The target was a ComEA family DNA-binding protein from Moraxellaceae.

Target sequence: MPAQAQVCTPTLTPEQAFLAVTNLTGTNGGSTKSSANDLANLPKVININTASEAELTQLDGIGAKKAQQIILYRQMIAPFATADDLANVKGIGKATVDKNRHRITTQ

Starting minibinder: MAMLRLMFRFARNHEFKNMRDLLRFVRNFERKARAEPRVSRRHKRRVEDFRMRLERNRHDERLLDEMVREFLRIMEDVVA

Modelled complex:
């Protein structure tokens, strides 16, 4: 939550409309409303064992139906032990898991 | 019993992809059934015996469809 941070991750938070800031070309660290959407605005890692349906739909290739299936699977079968377990969910294959692997945690 | 009935309905609609997927479900069902006072000791033992057989055979994926069908029958009897 970088209210005044100077890291660079693009995100569209309501209070922090902020340019991505990098060290490559001389960055401008605007400080008007905590525009620290620089590196801290990297895509959020989503915990598939605790994420809401809305959070799960942020994953590439995961819509509302698949998000509901993820939640149902973790309730009825078991919490996911690894990202690969996500491929056991109805409608989700290995390709979808691989596309999202860098944005998923089970911890 | 409501949770066990929900698990039965889920299993009827779930495509078990491999023996690991089935084993994880069966273990969860066994845990819930053990905690349920309205499930008879005979049914609890039947679930336990199935889980033990599944564990012995968990590397033989040829058995997946047969064992899924068998467990669905066991669950149906347990939640009846």

Nothing here was measured: every structure and every outcome is a computed prediction.

## Mutant 1: p.Phe10His/p.Arg20His/p.Asn28Glu

In the starting binder, Phe10 lay against target Leu72, Tyr73, Met76 and Ile77, Arg20 formed a salt bridge with target Asp85, and Asn28 hydrogen-bonded to the target's Met76 backbone. Replacing them together gave a large predicted loss, with no reliable placement. Lost hydrophobic packing and charge pairing were both plausible causes.

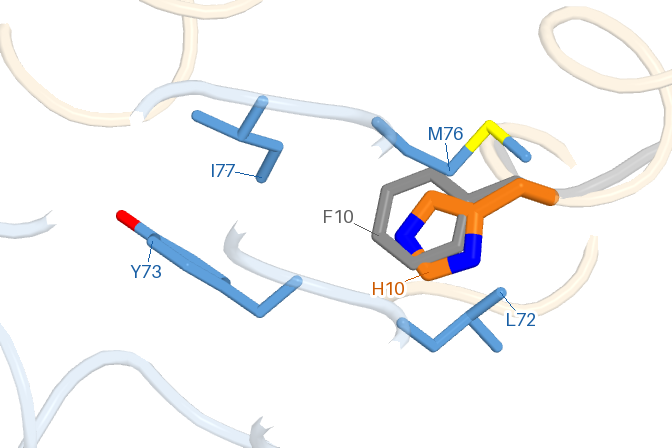
Binder p.Phe10His laid onto the earlier pose, with the old side chain gray, the new one orange, and target Leu72, Tyr73, Met76 and Ile77 blue. Throughout, dashed lines are the polar contacts of just the one model drawn; only those that persist from model to model count as bonds in the text.

## Mutant 2: p.Asp21Asn

Asp21, on binder helix 2, hydrogen-bonded to target Tyr73 and touched target Asn88. Predicted binding was weaker than at the start. Asn21 kept the hydrogen bond but lost the Asn88 contact, while binder Asn28 gained a bond to the target's Gln75 backbone. A carboxylate may be the better partner for the tyrosine hydroxyl.

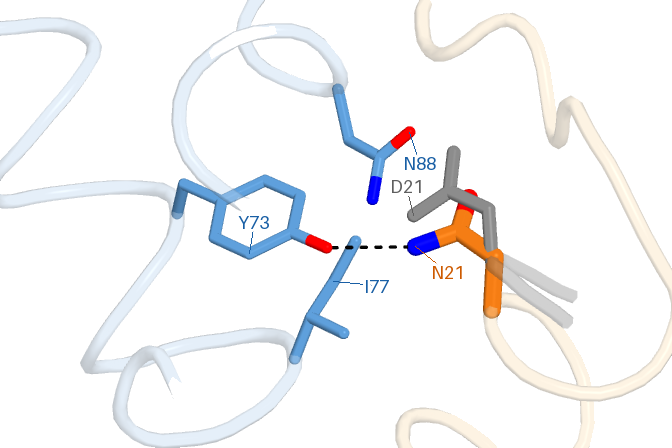
Binder p.Asp21Asn with target Tyr73, Ile77 and Asn88.

## Mutant 3: p.Phe10Val

This mutation removed the helix 1 ring that covered the target's hydrophobic patch. The modelled interaction got stronger, making this the running best. Val10 kept target Leu72, Met76 and Ile77 but no longer reached Tyr73. Binder Leu6 now met target Met76 and binder Arg24 leaned on target Asp85, although binder Asn28 lost its bond to Met76. The smaller residue may have let its neighbours settle differently.

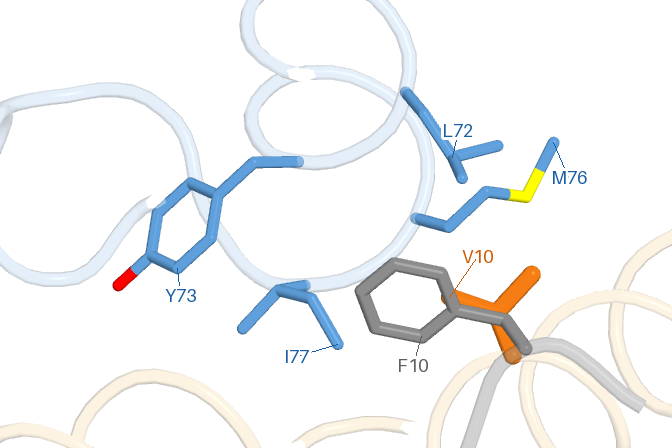
Binder p.Phe10Val with target Leu72, Tyr73, Met76 and Ile77.

## Mutant 4: p.Lys32Val

Lys32, on binder helix 2, made no lasting contact with the target. Valine brought a large predicted loss against the running best and left the docking uncertain. The contacts did not explain it.

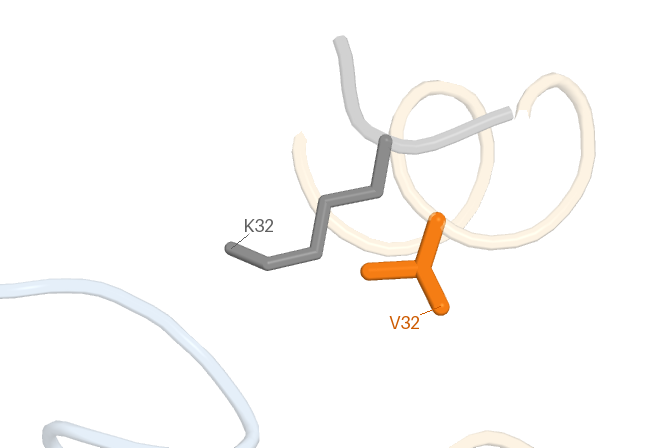
Binder p.Lys32Val, with no target residue near enough to draw.

## Mutant 5: p.Leu6Lys/p.Val26Ala/p.Lys32Val

Leu6, on binder helix 1, rested on target Met76, while Val26 and Lys32 on helix 2 had no steady target partners. The combination was a predicted gain and became the running best, with Val10 retained. Lys6 still lay against Met76, presumably through its aliphatic stem, and binder Met7 lost that contact. Since p.Lys32Val alone had been expected to hurt badly, context evidently mattered, and no single mutation could be credited.

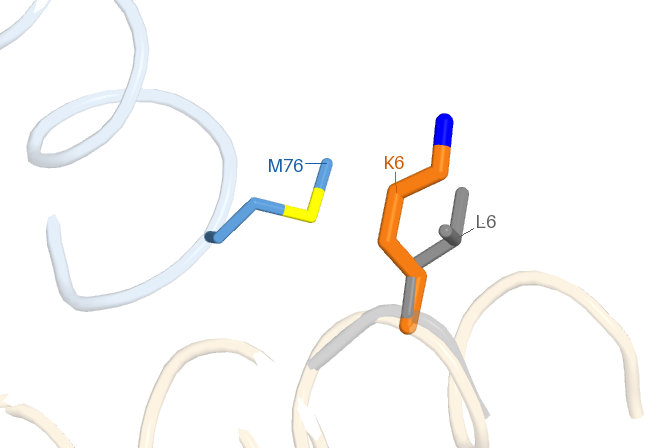
Binder p.Leu6Lys beside target Met76.

## Mutant 6: p.Lys6Met/p.His14Met/p.Arg24Glu

Binder Lys6 touched target Met76, and His14, in the binder's loop, touched target Tyr73 and Ile77. Binder Arg24 paired with target Asp85, lay against Ala78, and hydrogen-bonded to Tyr73 and the Pro79 backbone. Predicted binding was far weaker, without a dependable pose. Glutamate near Asp85 could be repulsive, though its effect was not isolated.

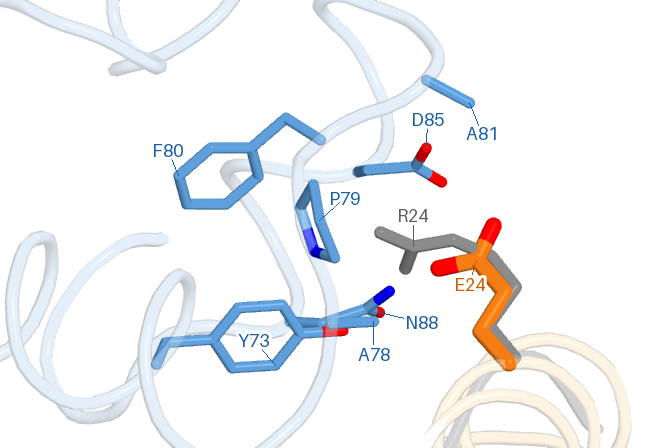
Binder p.Arg24Glu laid onto the earlier pose, with target Tyr73, Ala78, Pro79 and Asp85.

## Mutant 7: p.Arg20Phe

Arg20, on binder helix 2, supplied a salt bridge to target Asp85. Phenylalanine was expected to hurt severely, and no convincing complex emerged. The likely reason was that a neutral ring cannot replace the charge pair.

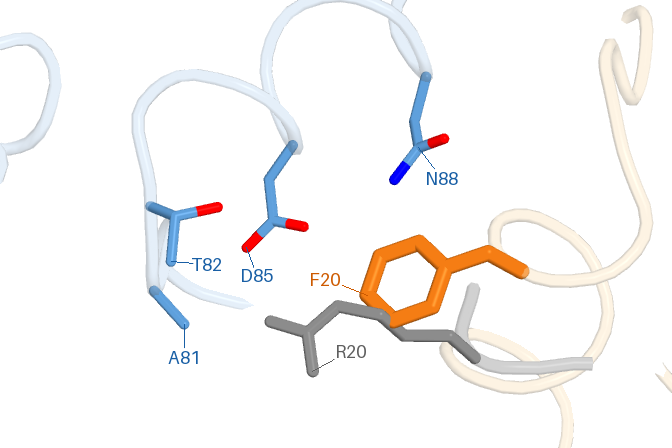
Binder p.Arg20Phe with target Ala81, Thr82, Asp85 and Asn88.

## Mutant 8: p.Lys6Ile

Here only binder Lys6, which lay along target Met76, was replaced. The modelled interaction got much weaker and its geometry became uncertain. Leucine and lysine had both been accommodated, so isoleucine's branching close to the backbone may have suited this helical site poorly.

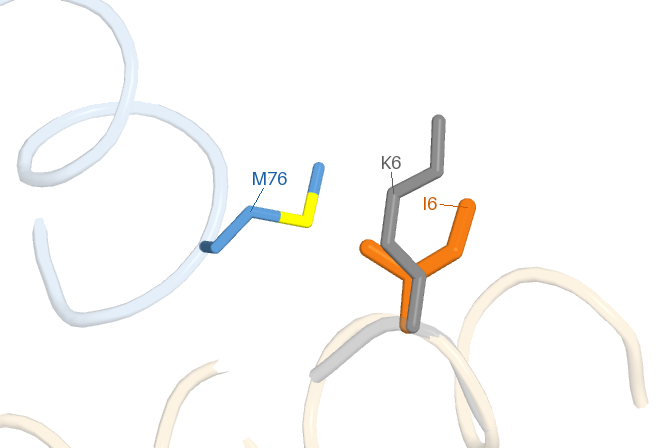
Binder p.Lys6Ile laid onto the earlier pose, beside target Met76.

## Mutant 9: p.Phe16Asn

Phe16, in the binder's loop, only grazed target Ile77. Asparagine produced a large predicted loss, with no trustworthy pose. So slight a contact hardly explained this; perhaps the ring supported the loop's own shape.

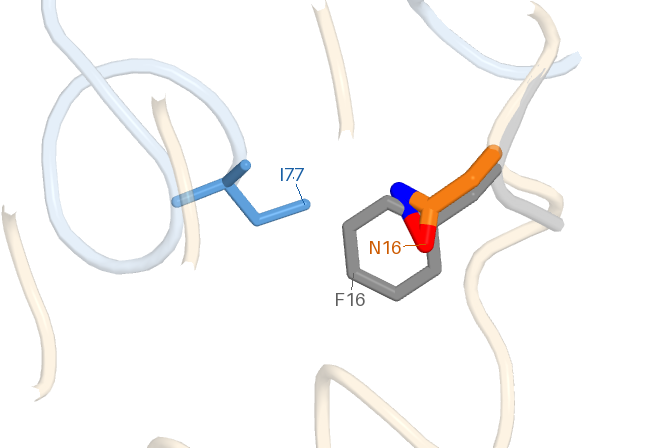
Binder p.Phe16Asn near target Ile77.

## Mutant 10: p.Val10Leu

Binder Val10 sat against target Leu72, Met76 and Ile77. With leucine, predicted binding was far weaker than for the running best, and the binder could not be placed reliably. Both smaller valine and larger phenylalanine had fitted here, which suggested a problem of shape more than size.

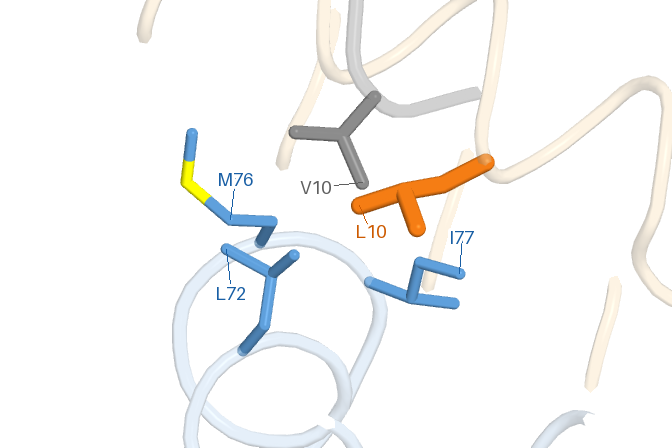
Binder p.Val10Leu with target Leu72, Met76 and Ile77.

## Mutant 11: p.Val10Ile/p.Lys17Gly/p.Phe25Ser

In the binder, Val10 occupied the hydrophobic patch, Lys17 bonded to the target's Ala87 backbone and touched its Asn88, and Phe25 covered target Ile77. The predicted loss was large, leaving no credible pose. Glycine may have loosened the loop and serine removed useful packing, but the contributions could not be separated.

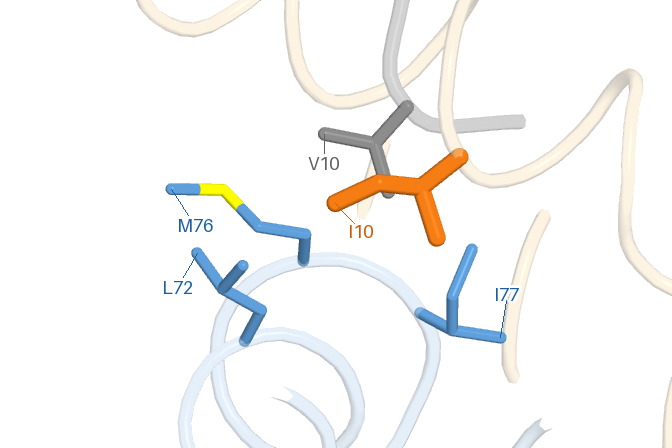
Binder p.Val10Ile with target Leu72, Met76 and Ile77.

## Mutant 12: p.Asn28Phe

In the running best, Asn28 on helix 2 hydrogen-bonded to the backbone of target Ile77. Phenylalanine made the modelled interaction much weaker, and the docking was unresolved. Its side chain cannot make that bond, which probably mattered.

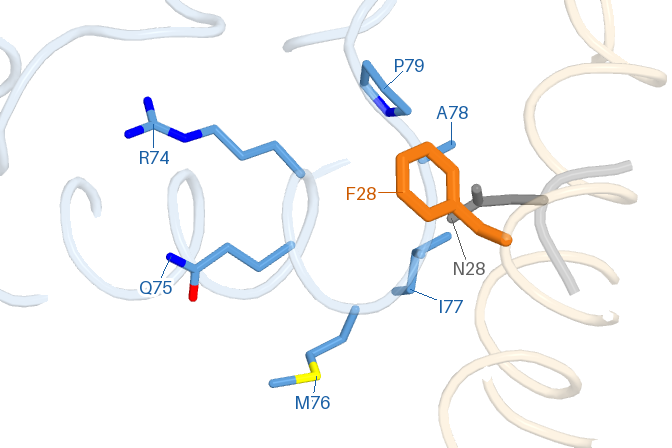
Binder p.Asn28Phe with target Gln75, Met76, Ile77 and Pro79.

## Mutant 13: p.Ala11Lys

Ala11, on binder helix 1, just brushed target Ile77. Lysine was expected to hurt greatly and gave no reliable complex. A long, charged side chain may have been hard to accommodate beside the hydrophobic patch.

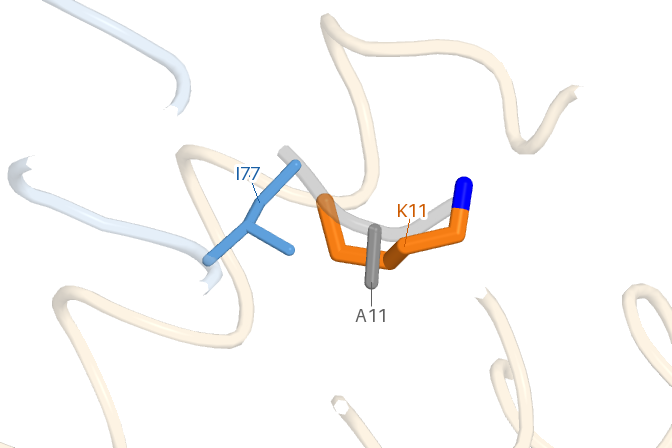
Binder p.Ala11Lys near target Ile77.

## Mutant 14: p.Lys6Glu/p.His14Phe/p.Asp21Asn

Binder Lys6 contacted target Met76, binder His14 met target Tyr73 and Ile77, and binder Asp21 bonded to that same tyrosine. Predicted binding was far weaker, and the pose shifted. Glu6 scarcely reached Met76, Phe14 added target Leu72 to the histidine's contacts, and Asn21 now touched Ile77 and bonded to the target's Asn88 backbone.

Binder Asn28 gained a bond to the Met76 backbone, but the binder's Val10, Arg20 and Arg24 lost their respective links to target Ile77, Asp85 and Pro79. The new contacts apparently did not compensate.

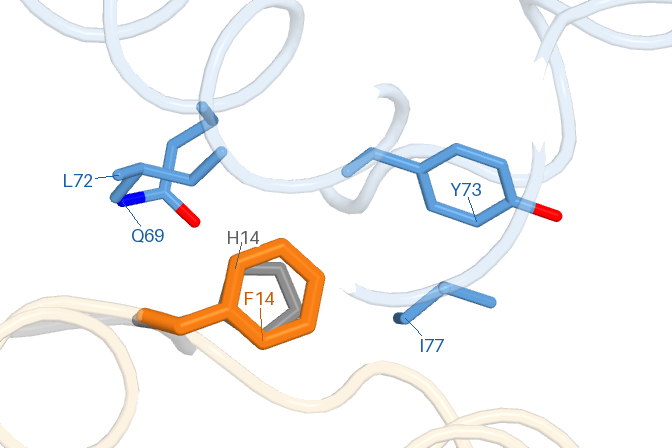
Binder p.His14Phe with target Gln69, Leu72, Tyr73 and Ile77, the old binder laid onto the new pose.

## Mutant 15: p.Arg24Lys/p.Phe25Tyr/p.Asn28Asp

Along binder helix 2, Arg24 engaged target Tyr73, Ala78, Pro79 and Asp85, while Phe25 and Asn28 met target Ile77. These conservative mutations together caused a large predicted loss, with no secure placement. This face may need precise hydrogen bonding: aspartate, for example, lacks asparagine's donor group.

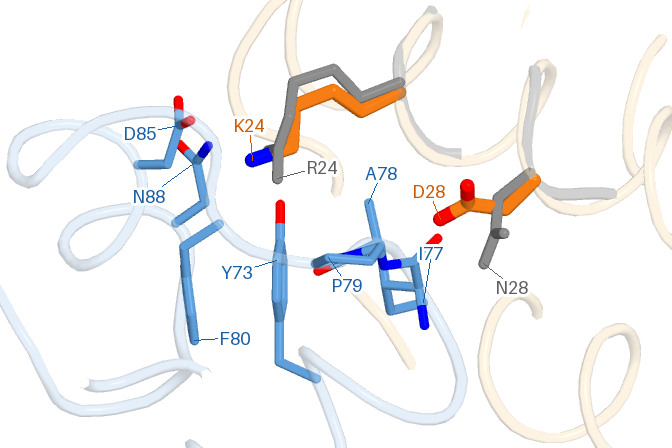
Binder p.Arg24Lys/p.Asn28Asp laid onto the earlier pose, with target Tyr73, Ile77, Pro79 and Asp85.

## Mutant 16: p.Arg24Val

This time binder Arg24 was changed alone, removing its hydrogen bonds and its salt bridge to target Asp85. The modelled interaction got far weaker, and no pose was dependable. Valine presumably lacked both the reach and the polar tip required.

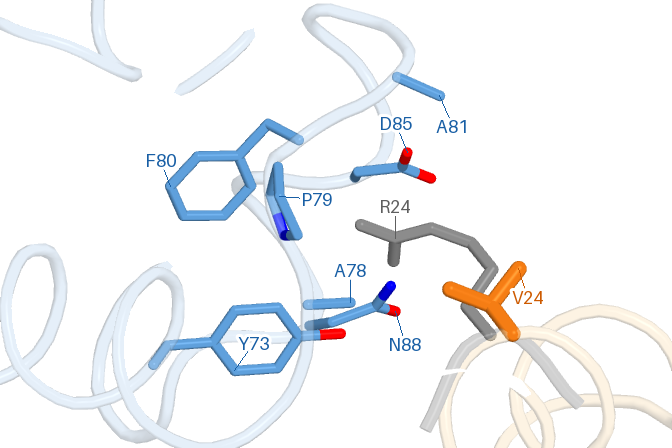
Binder p.Arg24Val with target Tyr73, Ala78, Pro79 and Asp85.

## Mutant 17: p.Asn28Leu

Binder Asn28, bonded to the target's Ile77 backbone, gave way to a nonpolar residue of similar size. A large predicted loss followed, with uncertain docking. Taken with p.Asn28Phe, this pointed to the missing amide more than to added bulk.

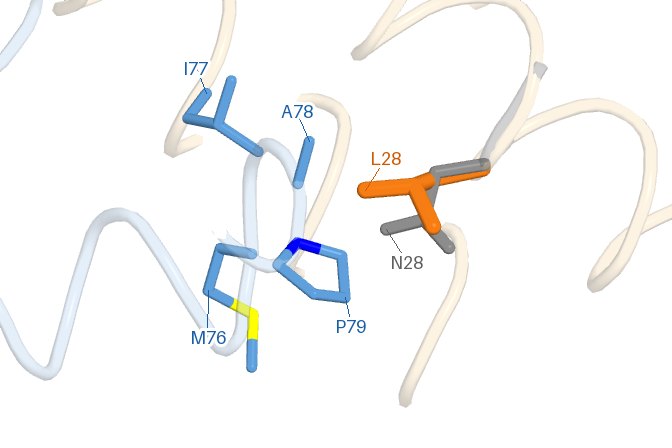
Binder p.Asn28Leu laid onto the earlier pose, with target Met76, Ile77, Ala78 and Pro79.

## Mutant 18: p.Arg20Pro

Proline replaced binder Arg20, a partner of target Asp85. Predicted binding was much weaker. Pro20 made no lasting target contact, although binder Met7 regained target Met76. As with phenylalanine here, losing the salt bridge was the likely cause.

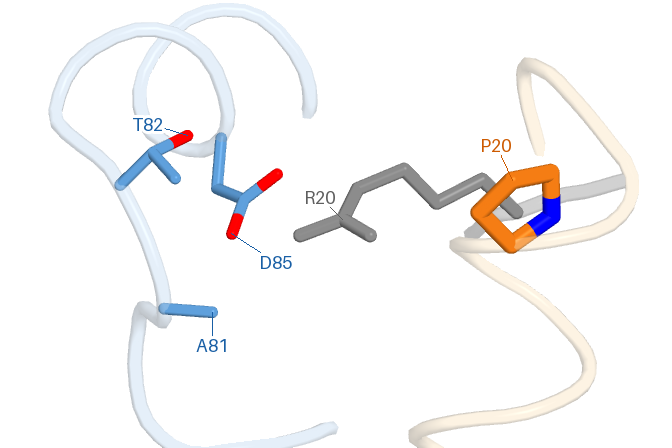
Binder p.Arg20Pro with target Ala81, Thr82 and Asp85.

## Mutant 19: p.Val10Phe

Binder Val10, touching target Leu72, Met76 and Ile77, reverted to the starting residue. This was a predicted gain and became the running best. Phe10 kept those contacts and recovered target Tyr73. New hydrogen bonds joined the binder's Asn13 backbone to target Lys90, binder Lys17 to the target's Ile92 backbone, and binder Asn18 to target Asn88.

Meanwhile the binder's Met3 left target Met76, its Asp21 left Asn88, and its Arg24 lost the bond to Tyr73. Because the opposite swap had earlier been expected to help, the preference here probably depended on the intervening mutations.

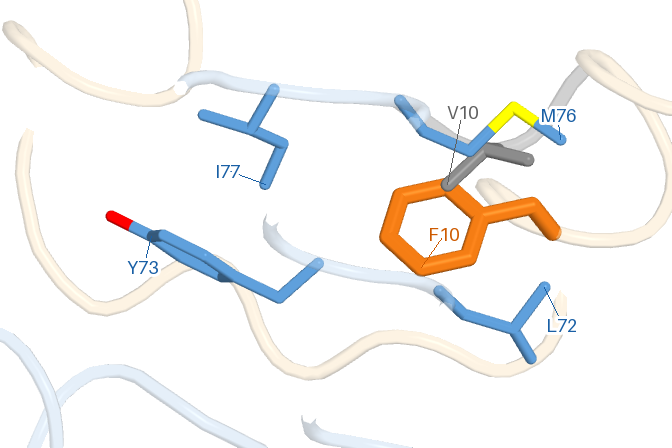
Binder p.Val10Phe with target Leu72, Tyr73, Met76 and Ile77.

## The final design and its interface

Mutant 19 was the best overall, differing from the start only by p.Leu6Lys/p.Val26Ala/p.Lys32Val. Its predicted binding was far stronger than the starting design's, and its interface was modelled with confidence.

Final sequence: MAMLRKMFRFARNHEFKNMRDLLRFARNFERVARAEPRVSRRHKRRVEDFRMRLERNRHDERLLDEMVREFLRIMEDVVA

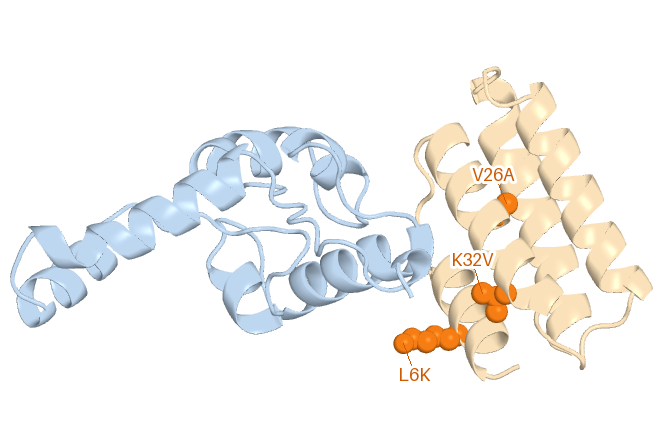
The final complex, with the target pale blue, the binder pale orange and side chains differing from the start as orange spheres.

The predictions favored hydrophobic cover for target Leu72, Tyr73, Met76 and Ile77, supplied by binder Phe10, Phe25, Met7, His14 and probably the stem of Lys6. Around it they favored polar binder residues: Arg20 for target Asp85, Asp21 for target Tyr73, Asn28 for the target backbone at Met76 and Ile77, and Asn13, Lys17 and Asn18 for the target's Ala87 to Ile92 stretch. They also favored a long arginine at binder position 24, which ended up against target Ile77 and Ala78.

In the binder, the predictions argued against nonpolar replacements at 20, 24 or 28, isoleucine at 6, leucine at 10, lysine at 11 and asparagine at 16. Choices at 10 and 32 depended on the surrounding sequence, so their predicted effects should not be assumed to carry from one design to another.